# Editing a minibinder against a Lactobacillus PAS domain-containing protein

Target sequence: MKFADAALYGVKIAGKNNFASYKSSLTEKKHHNQLGLGLKALAAGDPTPLLVMQMDTKEAIYVNKSLLELFGCELSSEFYDYYGQSLLNLISPGDQARVKEEFTDFVESAVDEERFRGDCQILTADARTLRVFCDMKYSVNQRYGALVYISFVLN

Starting binder: SMENSLKASMILFEVQADFNDLEKDYKNGKITKEEFKEKLEKVLNEAEKKLYDIGDEDVADSYAAYMRKSFGEQLEEALQ

Here is the predicted structure of the unmutated complex.
Amino acid sequence: MKFADAALYGVKIAGKNNFASYKSSLTEKKHHNQLGLGLKALAAGDPTPLLVMQMDTKEAIYVNKSLLELFGCELSSEFYDYYGQSLLNLISPGDQARVKEEFTDFVESAVDEERFRGDCQILTADARTLRVFCDMKYSVNQRYGALVYISFVLN
Amino acid sequence: SMENSLKASMILFEVQADFNDLEKDYKNGKITKEEFKEKLEKVLNEAEKKLYDIGDEDVADSYAAYMRKSFGEQLEEALQ
């Protein structure tokens, strides 16, 4: 497990507050995903599940609560337990090779603000296989460098 | 509207980054509680303008409401 890596990249973007830090997971739980909503039924207008990947490190530097819920996690620490070693683990095994190739092709040729849309099956932490539509945007951020924003919508 | 939801989520990501910087400044004694509240309100006001500039009123309404509730709660937790 690469929890030390997950904790370090959380410090770079939002301090330690937006990602599970193994050193401060209780505090991170309060900040990152403490909306007070818990497992209540999703209301109309909840934000689209979002993951932000920093390209220099290939690490998720931000996930929102809707993303955690989609993947069956209550806490960001759970998300990093299941997926922190490699974000390819979000993708069902049968789709991993194709998605890796598509993602690599996209980021190797991407220019600022370029977008890519695709679909795949994801594997959640509670063992659900879901087909999702992914909407991705490559963007050069003044604060964080090259980022890929990835939103997920159930098909 | 999937494009518009992505644009709105990117705006909220930037708000979260700004919030975390303000929280860090507050916890380090660089700004007061009152300065934290004031600066956060400015960040939220600017983000709300960006949300409506997307041009999708339904997305902007829902994301602005969510943003204000979420960061209001995060502020309360940070000030404890």

Every structure and every change in binding described here is a prediction, not a measurement.

## M to S at position 2, L to I at position 6

The starting binder is the first reference, the design to beat. Its M2 rests against target F133, C134, D135 and V153, and its L6 against D135. Within the binder, these edits decrease predicted affinity and are dropped.

The binder shifts, with S2 hydrogen-bonding to target D135 and I6 touching D135 and S151. Lost methionine packing or the branched shape of isoleucine could be responsible.

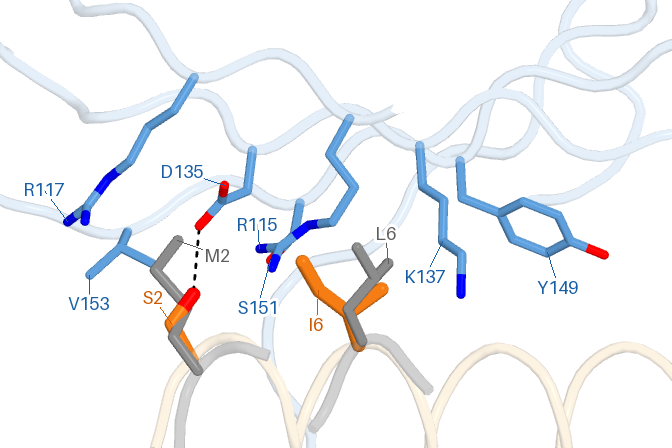
M to S at position 2 and L to I at position 6, old side chains gray and new orange, with target residues including D135, S151 and V153 in blue. Throughout, dashed lines are the polar contacts of just the one model drawn; the description keeps to bonds found in a majority of the models.

## A to Y at position 17, A to H at position 78

Binder A17 touches target Y144, while A78 has no stable contact. Taken together, the edits are predicted to disfavor binding strongly, and neither is kept.

Y17 still meets target Y144 and hydrogen-bonds to the I61 backbone, but the binder moves and its L6 leaves target D135. The large ring probably cannot fit without displacing the helix.

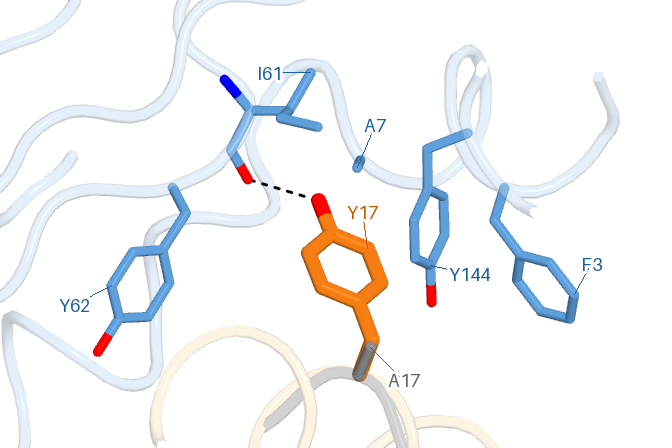
A to Y at position 17, with the old binder overlaid on the new pose, near target I61, Y62 and Y144.

## K to D at position 7

Binder K7 has no lasting partner on the target. Engineered into the reference, aspartate tightens predicted binding, and this variant becomes the reference.

D7 forms salt bridges with target R115 and K137, so the charge reversal likely turns repulsion into attraction. As the binder resettles, its E3 switches its salt bridge from target R115 to R117, and its L6 gains target M136 and Y149.

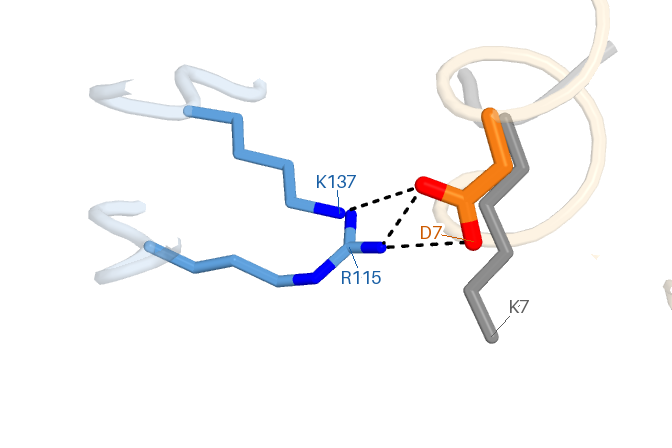
K to D at position 7, with target R115 and K137.

## E to D at position 14, S to D at position 70

Binder E14 hydrogen-bonds to target N141, and S70 has no steady partner. The two edits increase the binder's computed affinity, and both join D7 in the reference.

The pose shifts, with D14 keeping the bond to target N141 and D70 still unengaged. The contacts neither explain the gain nor show which edit supplies it.

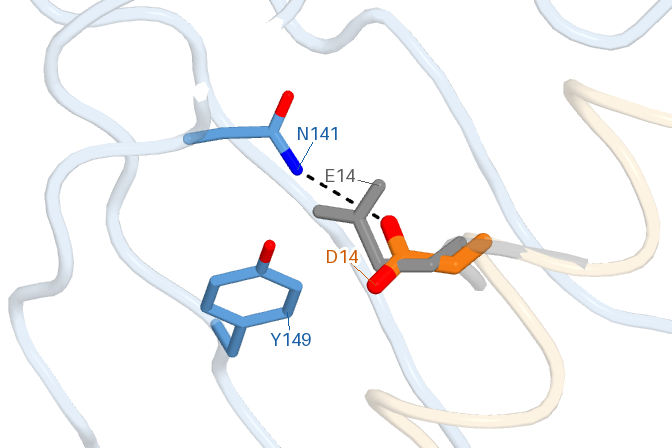
E to D at position 14, with target N141 and Y149.

## M to R at position 10

Binder M10 lies against target K137 and Y149. Taken on its own, arginine is predicted to disfavor binding sharply, so methionine stays.

R10 keeps that packing and forms a salt bridge with target E113, but brings positive charge close to K137. The binder shifts, and its A17 loses a backbone hydrogen bond to target R143 and contact with Y144. Repulsion and displacement seem to outweigh the new bridge.

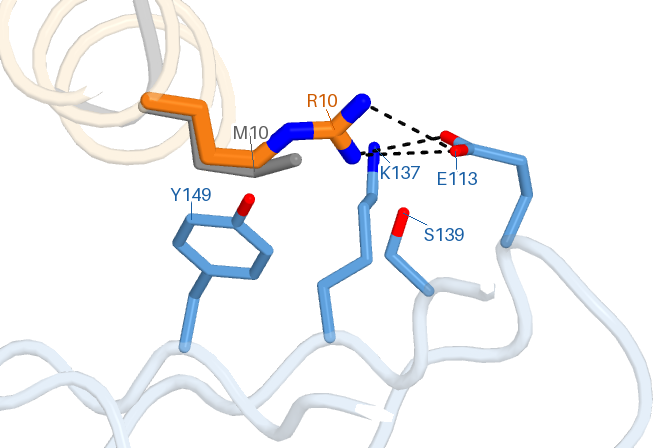
M to R at position 10, with target E113, K137 and Y149.

## F to V at position 13, E to A at position 23

Binder F13 nestles among target V52, Y62, Y144, L147 and Y149, while E23 only grazes target K16. Built into the reference, the pair greatly loosens modelled binding and is discarded.

V13 reaches only target Y62 and Y149. The binder moves, gaining a hydrogen bond from Y63 to target T48 but losing other contacts with T48 and R143. Valine probably underfills the hydrophobic patch.

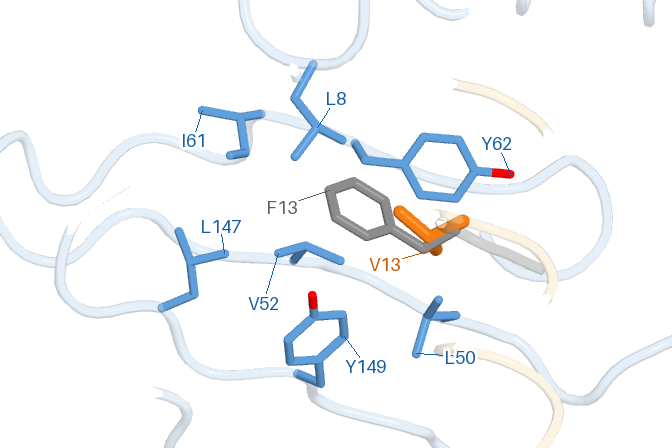
F to V at position 13, with target V52, Y62, L147 and Y149.

## M to N at position 2, E to D at position 3

Binder M2 now touches target R117, F133, D135 and V153. Binder E3 leans on target R115 and pairs with R117. These edits leave predicted affinity essentially unaltered, and the reference stands.

N2 retains only target V153, while D3 forms its salt bridge with R115. This suggests that much of the methionine packing is dispensable and that either acid can serve at position 3.

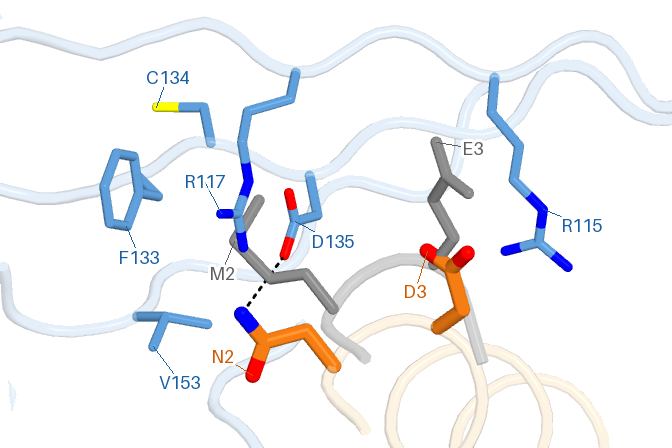
M to N at position 2 and E to D at position 3, with target R115, R117 and V153.

## M to A at position 2, Q to M at position 74

Binder M2 covers the target strands around F133 and V153, whereas Q74 makes no stable contact. Together, the edits appear binding-neutral in the prediction and are not adopted.

In a shifted pose, A2 merely brushes target R117, D135 and V153, and M74 stays free. A large side chain again seems unnecessary at position 2.

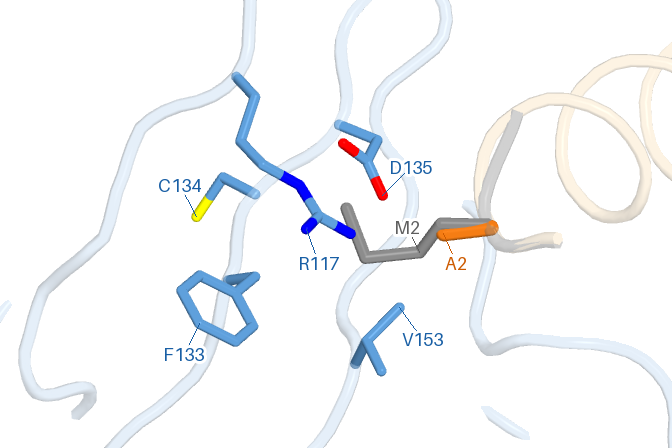
M to A at position 2, with target R117, D135 and V153.

## Q to E at position 74

Binder Q74, on the third helix, has no regular target partner. Placed in the reference, glutamate preserves predicted binding and is not carried forward.

E74 finds no partner either, which is probably why the added charge matters little.

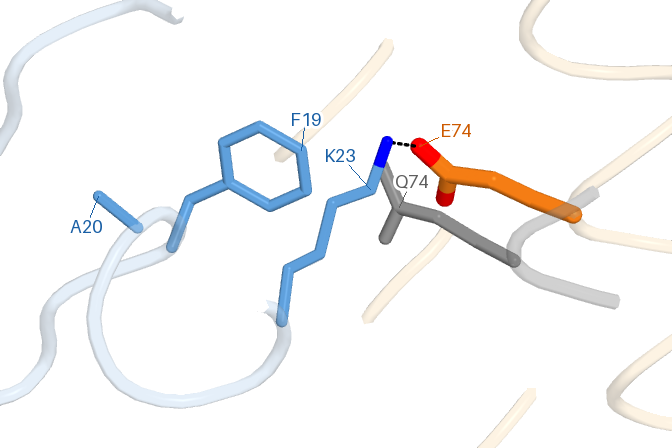
Q to E at position 74, with target F19, A20 and K23.

## Q to L at position 16, D to R at position 18

Binder Q16 rests on target Y62, and D18 forms a salt bridge with target R143. The edits lower the binder's expected affinity and are set aside.

L16 still touches target Y62, but R18 has no partner. The binder shifts, gaining a hydrogen bond to target T48 while losing other contacts with T48, L147 and R143. Reversing the charge that faced R143 is the likelier cause, though it is not tested alone.

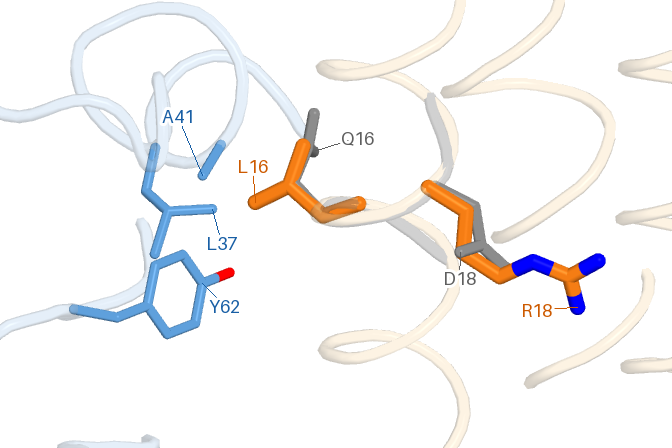
Q to L at position 16 and D to R at position 18, with the old binder overlaid on the new pose, near target L37, A41 and Y62.

## E to L at position 3, E to K at position 77

Binder E3 contacts target R115 and bridges to R117, while E77 has no lasting contact. Taken as a pair, the edits are predicted to disfavor binding, so both glutamates remain.

The pose changes, and L3 touches target R115 and D135 but cannot form a salt bridge. K77 stays unengaged. The missing bridge is a plausible cause, although the binder's more positive charge may contribute.

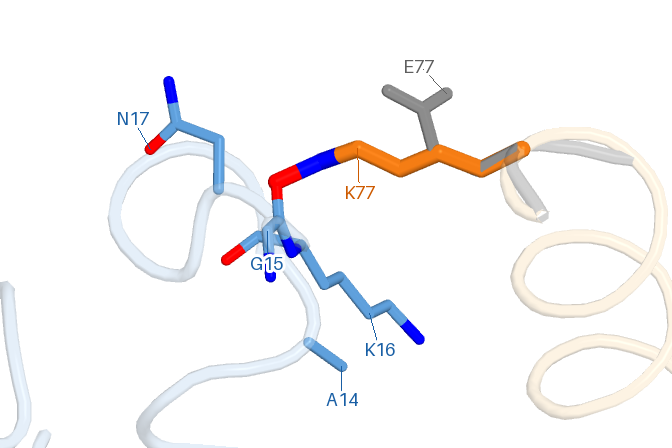
E to K at position 77, with the old binder overlaid on the new pose, near target G15, K16 and N17.

## F to V at position 13, D to H at position 70

Binder F13 fills the target's hydrophobic patch around V52 and L147, and D70 has no steady partner. Introduced into the reference, these edits loosen computed binding severely and are rejected.

V13 again keeps only target Y62 and Y149, and H70 skims target L39 and K40. Binder M2 slips off target R117, and S5 off T48. Similar losses with different companion edits point to the missing phenyl ring.

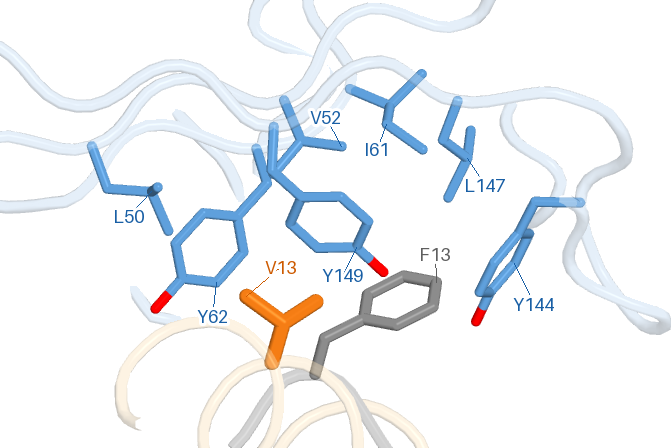
F to V at position 13, with target V52, Y62, Y144, L147 and Y149.

## Y to D at position 66

Binder Y66 lies against P47 in a target loop. Within the binder, this edit greatly decreases predicted affinity, so tyrosine stays.

D66 touches target G45 instead. The shifted binder picks up contacts with target D46 and L42, but its S62 and Y63 lose hydrogen bonds to the backbone of target G45 and T48. Aromatic rings pack well against proline, and this one probably steadies the third helix on the loop.

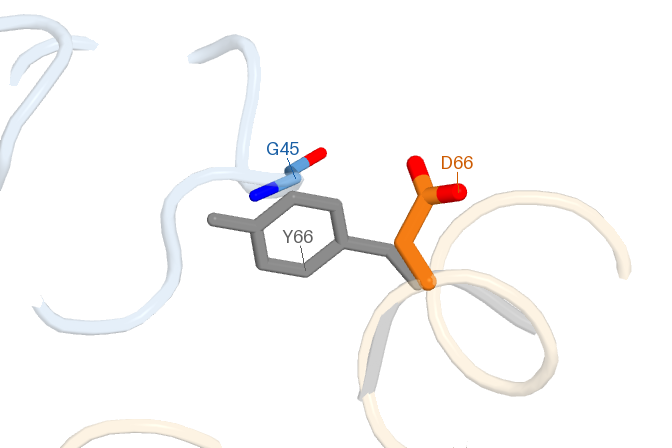
Y to D at position 66, with the old binder overlaid on the new pose, near target G45.

## S to K at position 5, D to N at position 70

Binder S5 touches target T48, while D70 makes no persistent contact. In combination, the edits are predicted to be binding-neutral, and the reference is unchanged.

K5 still meets target T48, and N70 remains free. A negative charge at position 70 thus seems inessential.

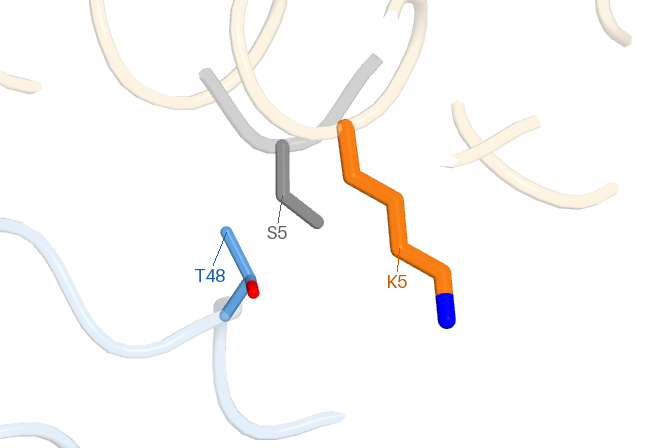
S to K at position 5, with target T48.

## M to I at position 2, D to E at position 7

Binder M2 contacts target R117, F133, D135 and V153, and D7 bridges to target R115 and K137. Engineered into the reference, the edits loosen predicted binding and are dropped.

I2 keeps target D135 and V153, and E7 keeps the salt bridges, but binder L6 loses target M136 and Y149. Since position 2 tolerates other replacements, the longer acid may seat the helix less well, though isoleucine cannot be ruled out.

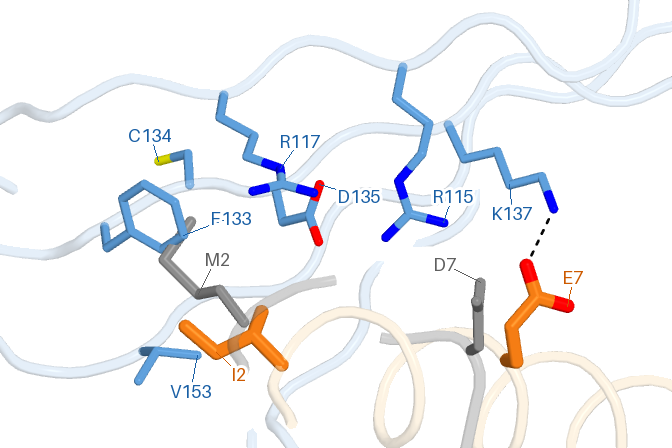
M to I at position 2 and D to E at position 7, with target R115, D135, K137 and V153.

## Y to S at position 66, D to F at position 70

Binder Y66 covers target P47, and D70 has no stable partner. Taken together, the edits strongly disfavor modelled binding, and neither is retained.

S66 hydrogen-bonds to the backbone of target G45, and F70 reaches target A41. The pose shifts, breaking the bond from binder A17 to target R143. Once more, new contacts apparently fail to replace a ring against proline.

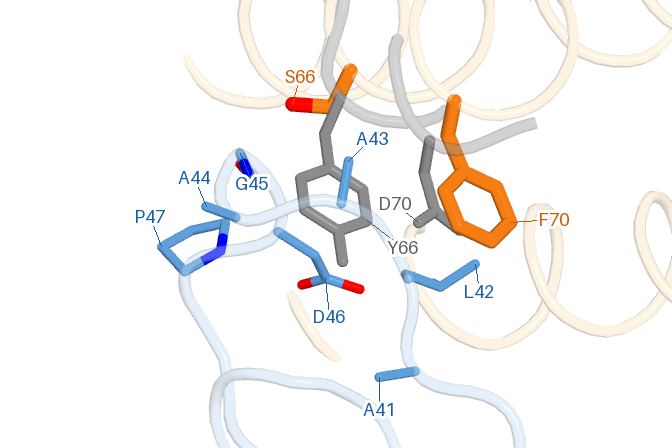
Y to S at position 66 and D to F at position 70, with target A41, G45 and P47.

## S to A at position 62

Binder S62 hydrogen-bonds to the backbone of target G45. The edit does not appreciably alter the binder's predicted affinity, and serine is kept.

A62 simply rests against target G45. The hydrogen bond may be worth little, or the new packing may offset its loss.

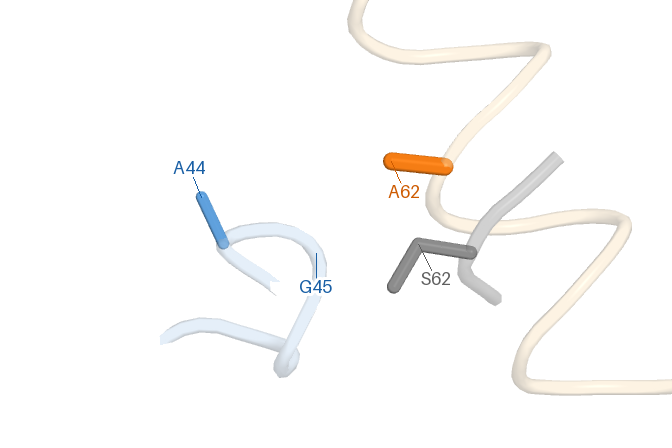
S to A at position 62, with target A44 and G45.

## S to M at position 5, N to V at position 20

Binder S5 sits against target T48, and N20 has no lasting contact. Added to the reference, the pair preserves computed binding and is not taken forward.

M5 keeps target T48, and V20 stays free. As the pose shifts, binder D70 gains a salt bridge with target K65 while M2 leaves target R117. These changes may be minor or may cancel.

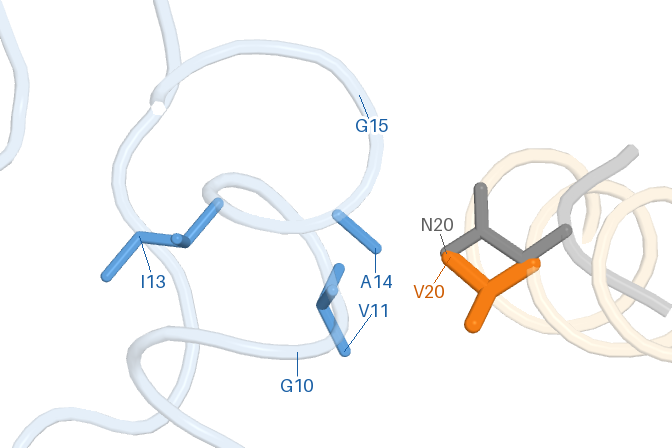
N to V at position 20, with target V11, I13 and A14.

## The final design

The best design carries K to D at position 7, E to D at position 14 and S to D at position 70. Its predicted binding is far better than that of the starting binder, and its interface is modelled with confidence.

Final binder: SMENSLDASMILFDVQADFNDLEKDYKNGKITKEEFKEKLEKVLNEAEKKLYDIGDEDVADSYAAYMRKDFGEQLEEALQ

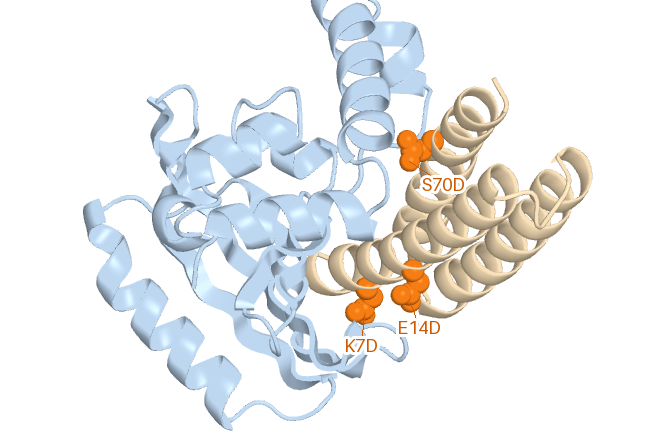
The final complex, target pale blue and binder pale orange, with side chains that differ from the start as orange spheres.

## What this target wants from a binder

The predictions favor a hydrophobic center on the binder's first helix: aromatic F13 among target V52, Y62, Y144, L147 and Y149, supported by uncharged M10 and probably by L6 and a small residue at position 17. On the third helix, they favor the ring of Y66 against target P47, with Y63 holding the same loop.

Around this center, they favor acids facing the target's basic residues. Aspartate at binder position 7, meeting target R115 and K137, has the clearest support. An acid at position 3 pairs with target R115 or R117, binder D18 and D21 pair with target R143, and D14 hydrogen-bonds to target N141.

Binder positions 2, 5, 20, 62 and 74 each accept at least some substitutions. The predictions argue against positive charge at positions 7, 10 and probably 18, against bulk at 17, and against removing the rings at 13 or 66, even when new contacts form in return.